Client: The target is odorant binding protein 46 from Neoptera, possibly just one domain of it: MAKMFWNIFVAVSLLGYLEARITLPPEIEAFIDKLHAHCIENSDLTEEDHAAYEVGHKNEALMCYMKCLMLESKWMSSDGEIQYDSIIQNAHPSYADLLTAAINKCRSIENGADLCEKSYNFNYCMHQADPENWFLV

The starting design is a 65-residue minibinder: MTKTEIKSKLNQYTQKLRFAARKIVRMEYEGLGDKMTEEKKQSAYDRYDRLEAKVLELQAMLAAA

Folding the sequences together gives this model.
Amino acid sequence: MAKMFWNIFVAVSLLGYLEARITLPPEIEAFIDKLHAHCIENSDLTEEDHAAYEVGHKNEALMCYMKCLMLESKWMSSDGEIQYDSIIQNAHPSYADLLTAAINKCRSIENGADLCEKSYNFNYCMHQADPENWFLV
Amino acid sequence: MTKTEIKSKLNQYTQKLRFAARKIVRMEYEGLGDKMTEEKKQSAYDRYDRLEAKVLELQAMLAAA
Repeated sequence: MAKMFWNIFVAVSLLGYLEARITLPPEIEAFIDKLHAHCIENSDLTEEDHAAYEVGHKNEALMCYMKCLMLESKWMSSDGEIQYDSIIQNAHPSYADLLTAAINKCRSIENGADLCEKSYNFNYCMHQADPENWFLV
Repeated sequence: MTKTEIKSKLNQYTQKLRFAARKIVRMEYEGLGDKMTEEKKQSAYDRYDRLEAKVLELQAMLAAA
């Protein structure tokens, strides 16, 4: 009882407060929810590991989770090519300027040992490009 | 930590918390909970609580910085 009431009241309040940095349209939030669920299910990363992740704490499960995110969002092709221009072209207007600026700073990243590490390197670059707006899906 | 580092972490944990809160709403009011085991539901509540505690911690650090 108290847990359910707490979640309702706090969730509504926090959602309103937490939108101060970037407001994501509902259709983008729904896509992100599906992407997250799919990639947790298809990687070794647990929800606990995801919740505790801090930028720079690199590990194989995290890197391969990021690869899943990039492949499923079509930000990376199946052969490992990051789709820079497509990402910019398809960006929702609410974040397009911020995303474009970050992408343009990250057009030349290290390939790493595999696509898991390449995906990590790209996401690390995106954080460095805009540390106040970057977050892990 | 610098103010900039605290703000970056605060954004990251705030976004995690926001999506965790949305999941609780979907579980409680939009039928997602009917498709989840009790173990997965409890994990979702625990995740929310942990993220909320971290956000409050970072907010206090920022206010003191």

Where does it sit?

Consultant: All structures and binding verdicts here are computed, not measured. The binder's first helix lies across the target's C-terminal loop, around Pro131 to Phe135, and reaches target Glu54 and a helix bearing Glu29 and Asp33. Its second helix meets target Glu47, Glu48 and Ala51. Each variant is compared with the template, meaning the best design so far.

Client: What does Lys7Val do in the binder?

Consultant: It scores level with the template, which stays. Valine rests against target Glu132 as lysine does, so the positive charge seems dispensable.

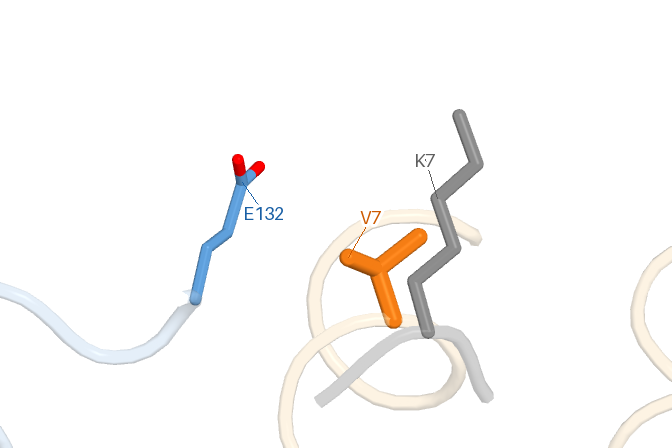
Lys7Val beside target Glu132, with the old side chain gray, the new one orange and target residues blue. Only one of the repeated predictions is pictured each time, with dashes for its possible hydrogen bonds; the text counts only contacts that most of the models share.

Client: And Ser8His, next door?

Consultant: That ranks far better and becomes the template. Serine hydrogen-bonds to target His127 and the Pro131 backbone; histidine gives up those bonds and lies against Pro131 and Glu132. Binder Asn11 also loses some contacts. The ring may cover the loop better, though the contacts hardly explain so large a gain.

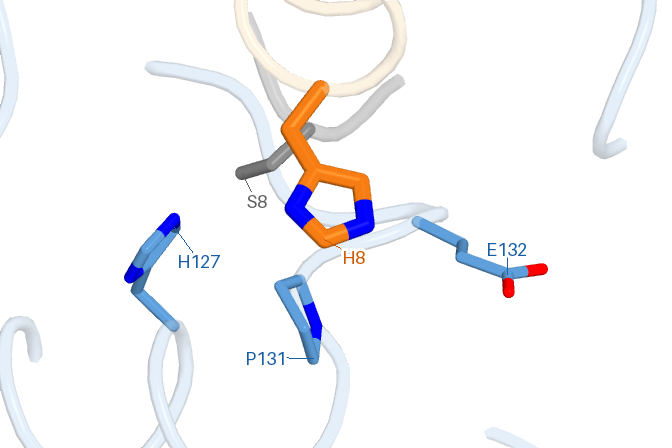
Ser8His with target His127, Pro131 and Glu132.

Client: What about Asn11Lys?

Consultant: The variant is far less likely to bind, by the model. Asparagine hydrogen-bonds to the backbone of target Glu132 and Trp134, whereas with lysine the binder has no reliable placement. A long, charged side chain may fit poorly against this loop.

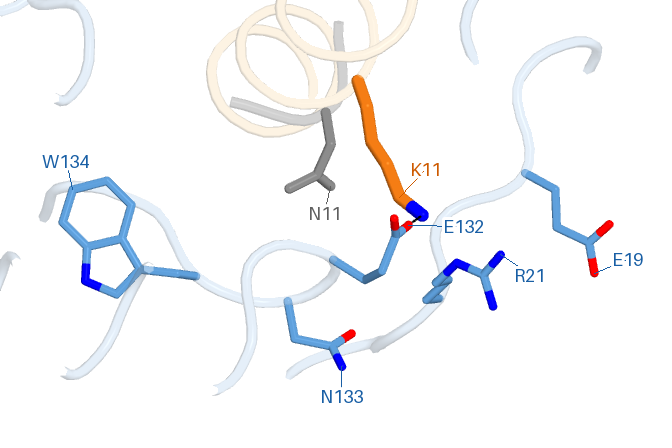
Asn11Lys with target Arg21, Glu132, Asn133 and Trp134.

Client: How does Lys54Arg fare, on the second helix?

Consultant: It scores far below the template. Both side chains form a salt bridge with target Glu54, so the contacts leave the drop unexplained.

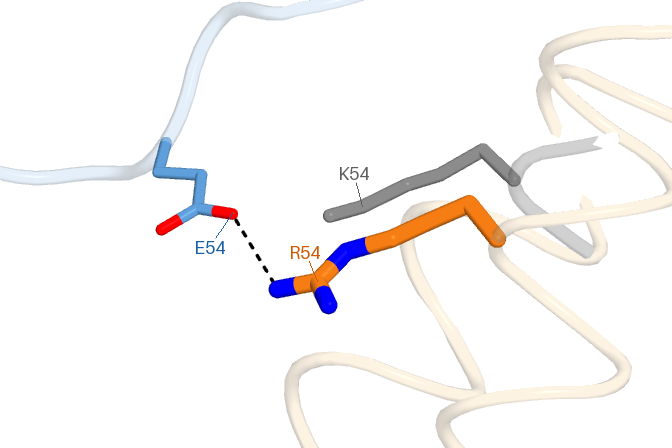
Lys54Arg beside target Glu54.

Client: Suppose His8Ala and Arg18Tyr come together.

Consultant: The pair ranks worse. Alanine loses histidine's hold on target Pro131 and Glu132. Tyrosine settles against target Tyr17 and Leu18, where arginine only grazes Leu15. The binder shifts, and its Asn11 and Gln12 trade their hydrogen bonds to the C-terminal region for ones to target Arg21 and Val55. Neither replacement can be blamed alone.

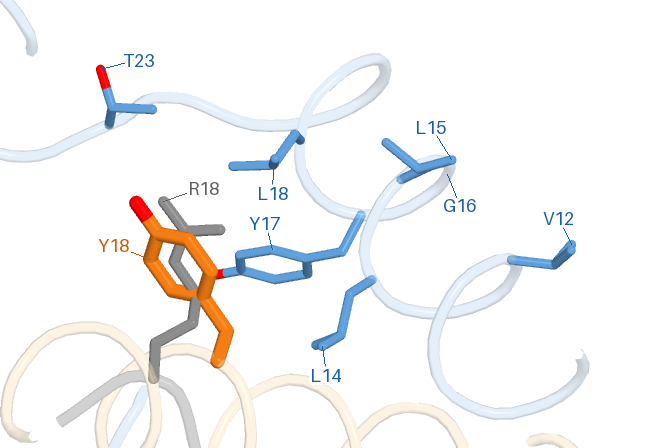
Arg18Tyr with target Leu15, Tyr17 and Leu18.

Client: What happens with Gln12Trp?

Consultant: By the model, binding becomes far less likely. Glutamine hydrogen-bonds to target His127 and lies against Trp134; with tryptophan, no dependable arrangement emerges. The double ring is probably too bulky for that space.

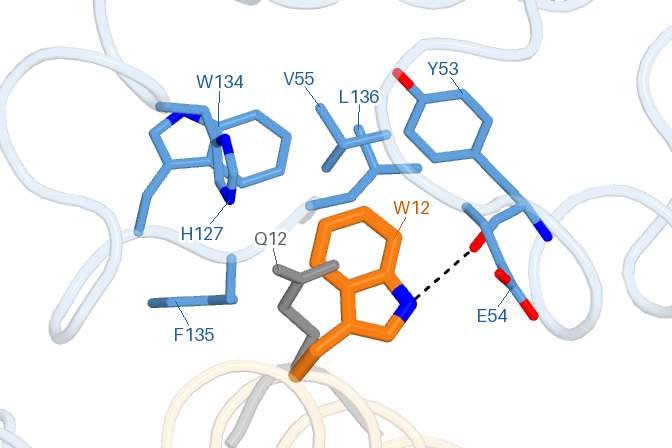
Gln12Trp with target Val55, His127 and Trp134.

Client: And Gln15His?

Consultant: This one scores far above the template and takes its place. Both residues touch target Phe135, but a flat ring may suit that aromatic neighbor better. The binder also shifts: its Arg18 gains a salt bridge to target Asp33 and its Asn11 a hydrogen bond to the Asn133 backbone, while its Gln12 lets go of His127. The benefit may be spread across the interface.

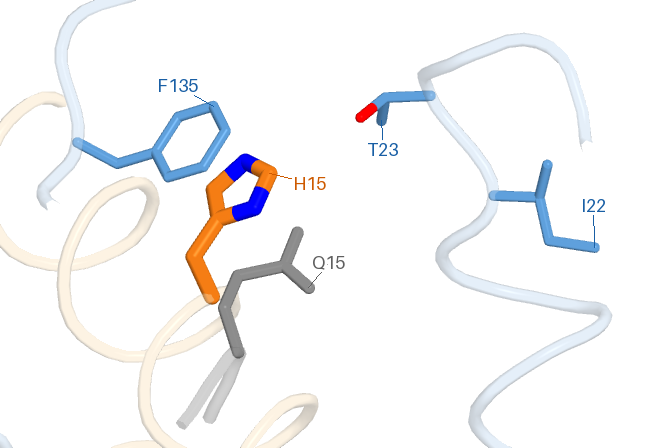
Gln15His with target Ile22, Thr23 and Phe135.

Client: How about Gln12Tyr with Glu28Gln?

Consultant: Together they rank far worse. In the template, binder Gln12 lies against target Trp134 and binder Glu28 just brushes target Asn7; the variant has no trustworthy placement. Given the tryptophan result, crowding at position 12 is my suspicion, although the two replacements aren't separated.

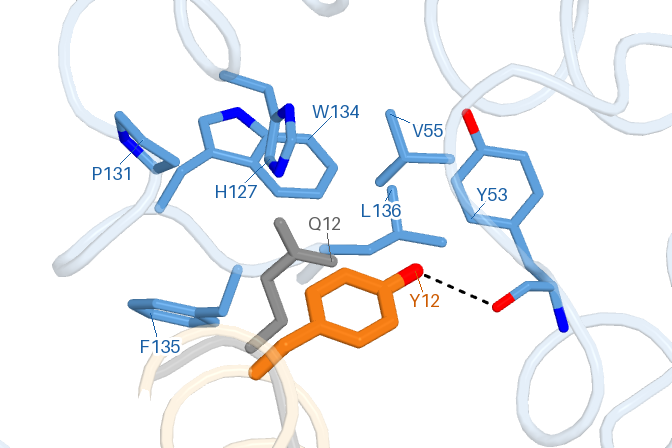
Gln12Tyr with target His127, Trp134 and Phe135.

Client: What comes of Asn11Asp plus Thr14Ile?

Consultant: The variant falls far below the template in score. Aspartate drops asparagine's hydrogen bonds to the backbone of target Glu132, Asn133 and Trp134, pairing with target Arg21 instead. Position 14 moves from target Tyr17 and Arg21 to Leu18, and the shifted binder's Phe19 leaves target Phe135. Aspartate cannot donate hydrogen bonds as an amide does, but isoleucine may share responsibility.

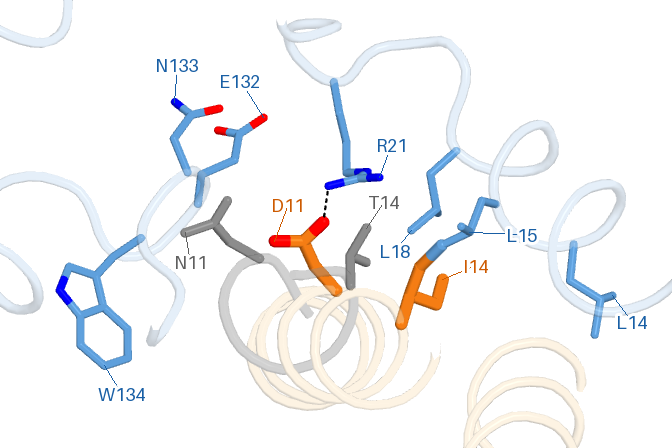
Asn11Asp and Thr14Ile with target Leu18, Arg21 and Glu132 to Trp134.

Client: Does Leu17Val change anything?

Consultant: The ranking is about the same, so the template stays. The smaller hydrophobic side chain still reaches target Tyr17, which suggests leucine's extra length adds little.

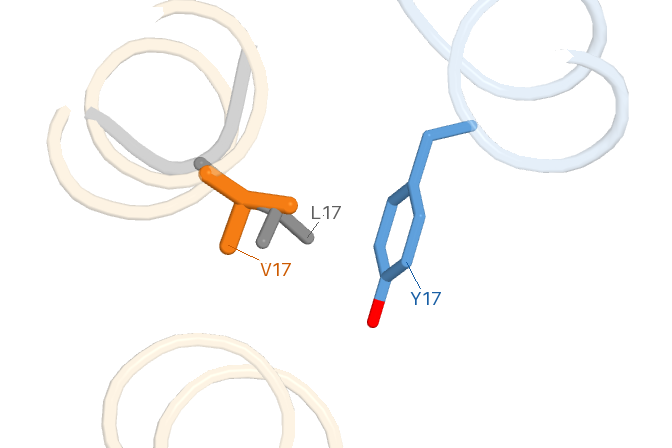
Leu17Val beside target Tyr17.

Client: And Arg26Trp with Arg50Glu?

Consultant: That variant is about as likely to bind, by the model, and isn't kept. The arginines' salt bridges to target Glu41 and Glu48 disappear. Tryptophan instead lies on target Asp33 and Ala37, glutamate finds no lasting partner, and binder Ser43 gains a hydrogen bond to Glu48. Either the bridges matter little or the new contacts compensate.

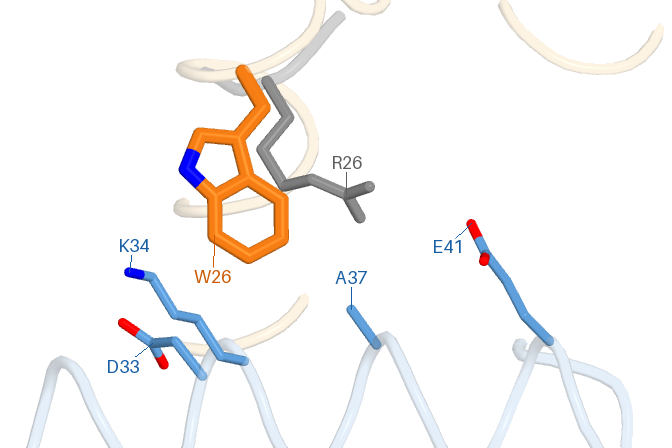
Arg26Trp with target Asp33, Ala37 and Glu41.

Client: What does Leu17Trp do?

Consultant: It scores roughly even with the template, which remains. Tryptophan touches target Ser13 in place of Tyr17. As the binder shifts, its Arg18 loses the salt bridge to target Asp33 and its Arg22 gains one to Glu29, possibly an even exchange.

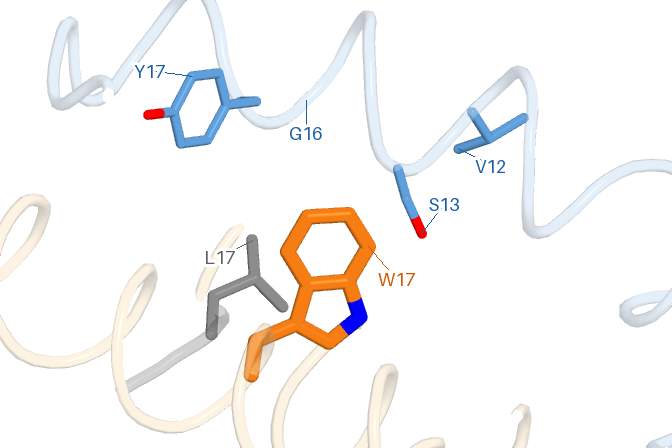
Leu17Trp with target Ser13 and Tyr17.

Client: And Leu17Tyr combined with Arg47Lys?

Consultant: The combination ranks far worse. The new tyrosine loses leucine's contact with target Tyr17 and finds no stable substitute. Lysine keeps touching target Ala51, but bridges to Glu47 rather than Glu48. The binder moves, and its Arg18 leaves target Glu29 and Asp33. Since position 17 accepts valine and tryptophan, losing Arg47 is a plausible cause, though unproven.

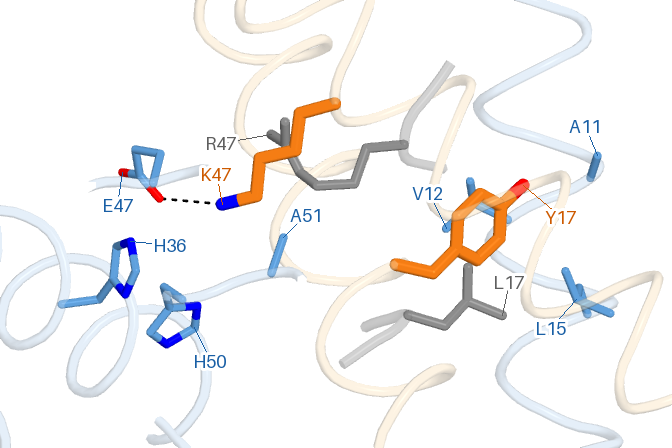
Arg47Lys and Leu17Tyr with target Leu15, Glu47, His50 and Ala51.

Client: What about Leu10Val?

Consultant: The score is essentially unchanged, and so is the template. Neither side chain makes consistent contact with the target, so there is probably little to gain or lose.

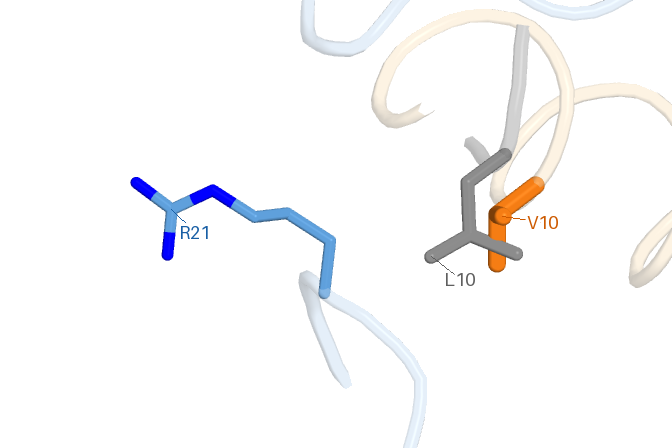
Leu10Val near target Arg21.

Client: How does Lys9Arg compare?

Consultant: It ranks alongside the template without displacing it. Either positive side chain forms the salt bridge to target Glu54.

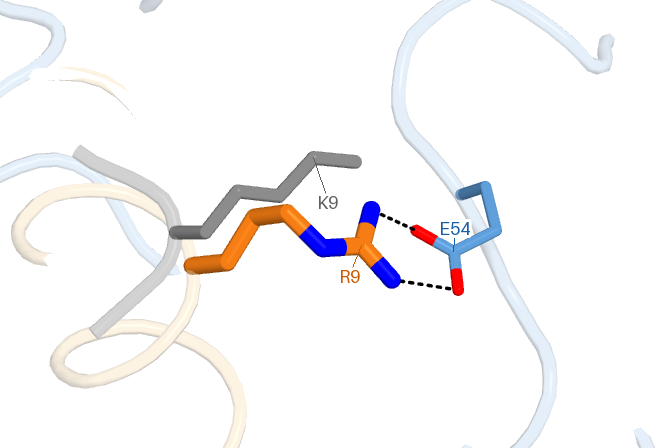
Lys9Arg beside target Glu54.

Client: And Asn11Leu?

Consultant: By the model, it is about equally likely to bind, and the template keeps asparagine. Leucine gives up the backbone hydrogen bonds to target Glu132, Asn133 and Trp134, resting on Arg21 and Asn133 instead, while binder Phe19 loses target Phe135. Those bonds therefore look replaceable. Charge may better explain the trouble in the lysine and aspartate variants.

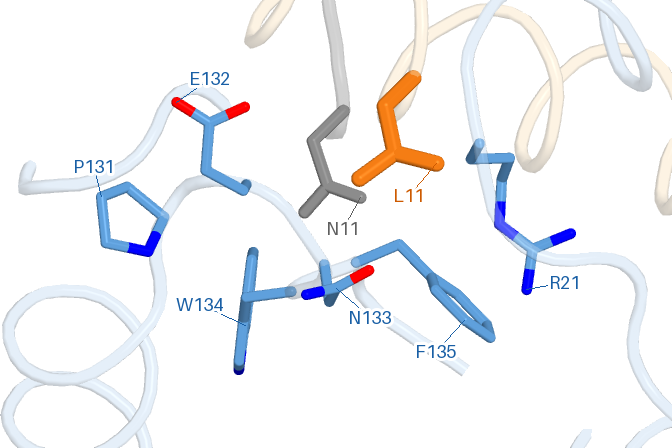
Asn11Leu with target Arg21, Glu132, Asn133 and Trp134.

Client: What happens with His8Ser and Lys23Tyr together?

Consultant: They score above the template and are carried forward. The restored serine hydrogen-bonds to the backbone of target Pro131, giving up histidine's contact with Glu132. Tyrosine lies against target Glu47, where lysine forms a salt bridge. The binder shifts, bringing its Thr4 and Lys7 onto Glu132, which may make up for the missing ring. Neither replacement earns the credit alone.

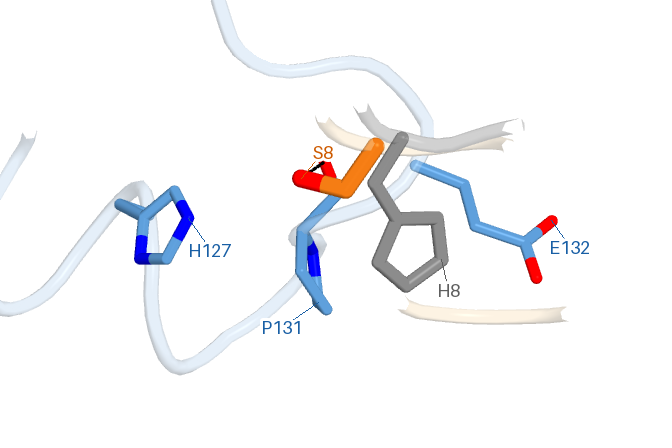
His8Ser with target His127, Pro131 and Glu132.

Client: Which design comes out best overall?

Consultant: That last variant, which ranks far better than the start and has a confidently predicted interface. With position 8 back to serine, it differs from the start only by Gln15His and Lys23Tyr: MTKTEIKSKLNQYTHKLRFAARYIVRMEYEGLGDKMTEEKKQSAYDRYDRLEAKVLELQAMLAAA

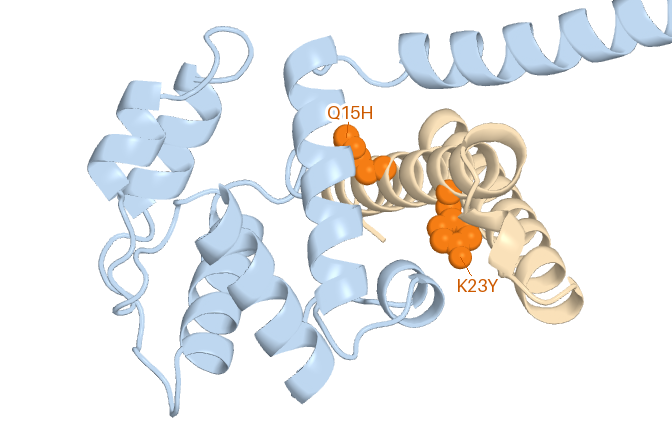
The final complex, with the target pale blue, the binder pale orange and side chains that differ from the start as orange spheres.

Client: So what does this target want from a binder?

Consultant: The predictions favor a helix fitted closely to the target's C-terminal loop. Binder His15 against target Phe135 is the best-supported retained replacement. Nearby, binder Phe19 sits among target Ile32, His36, His50, Phe135 and Val137, though no variant tests it. Position 12 favors glutamine against target Trp134, and position 11 an uncharged residue, asparagine or leucine. At position 8, beside target Pro131, histidine wins in the starting background, while serine serves alongside His15 and Tyr23.

Around these, the target's acidic surface is met by positive binder side chains: lysine or arginine at 9 for Glu54, Arg18 for Glu29 and Asp33, Arg22 for Asp33, and Arg47 for Glu48. Binder Lys16 hydrogen-bonds to the backbone of target Ala51 and Tyr53. Not every charge looks necessary, as binder positions 7, 26 and 50 show, and positions 10 and 17 accept other hydrophobic residues.

The predictions argue against large aromatics at binder position 12, charge at 11 and arginine at 54, and more tentatively against lysine at 47. The evidence against Tyr12, Asp11 and Lys47 comes only from paired replacements.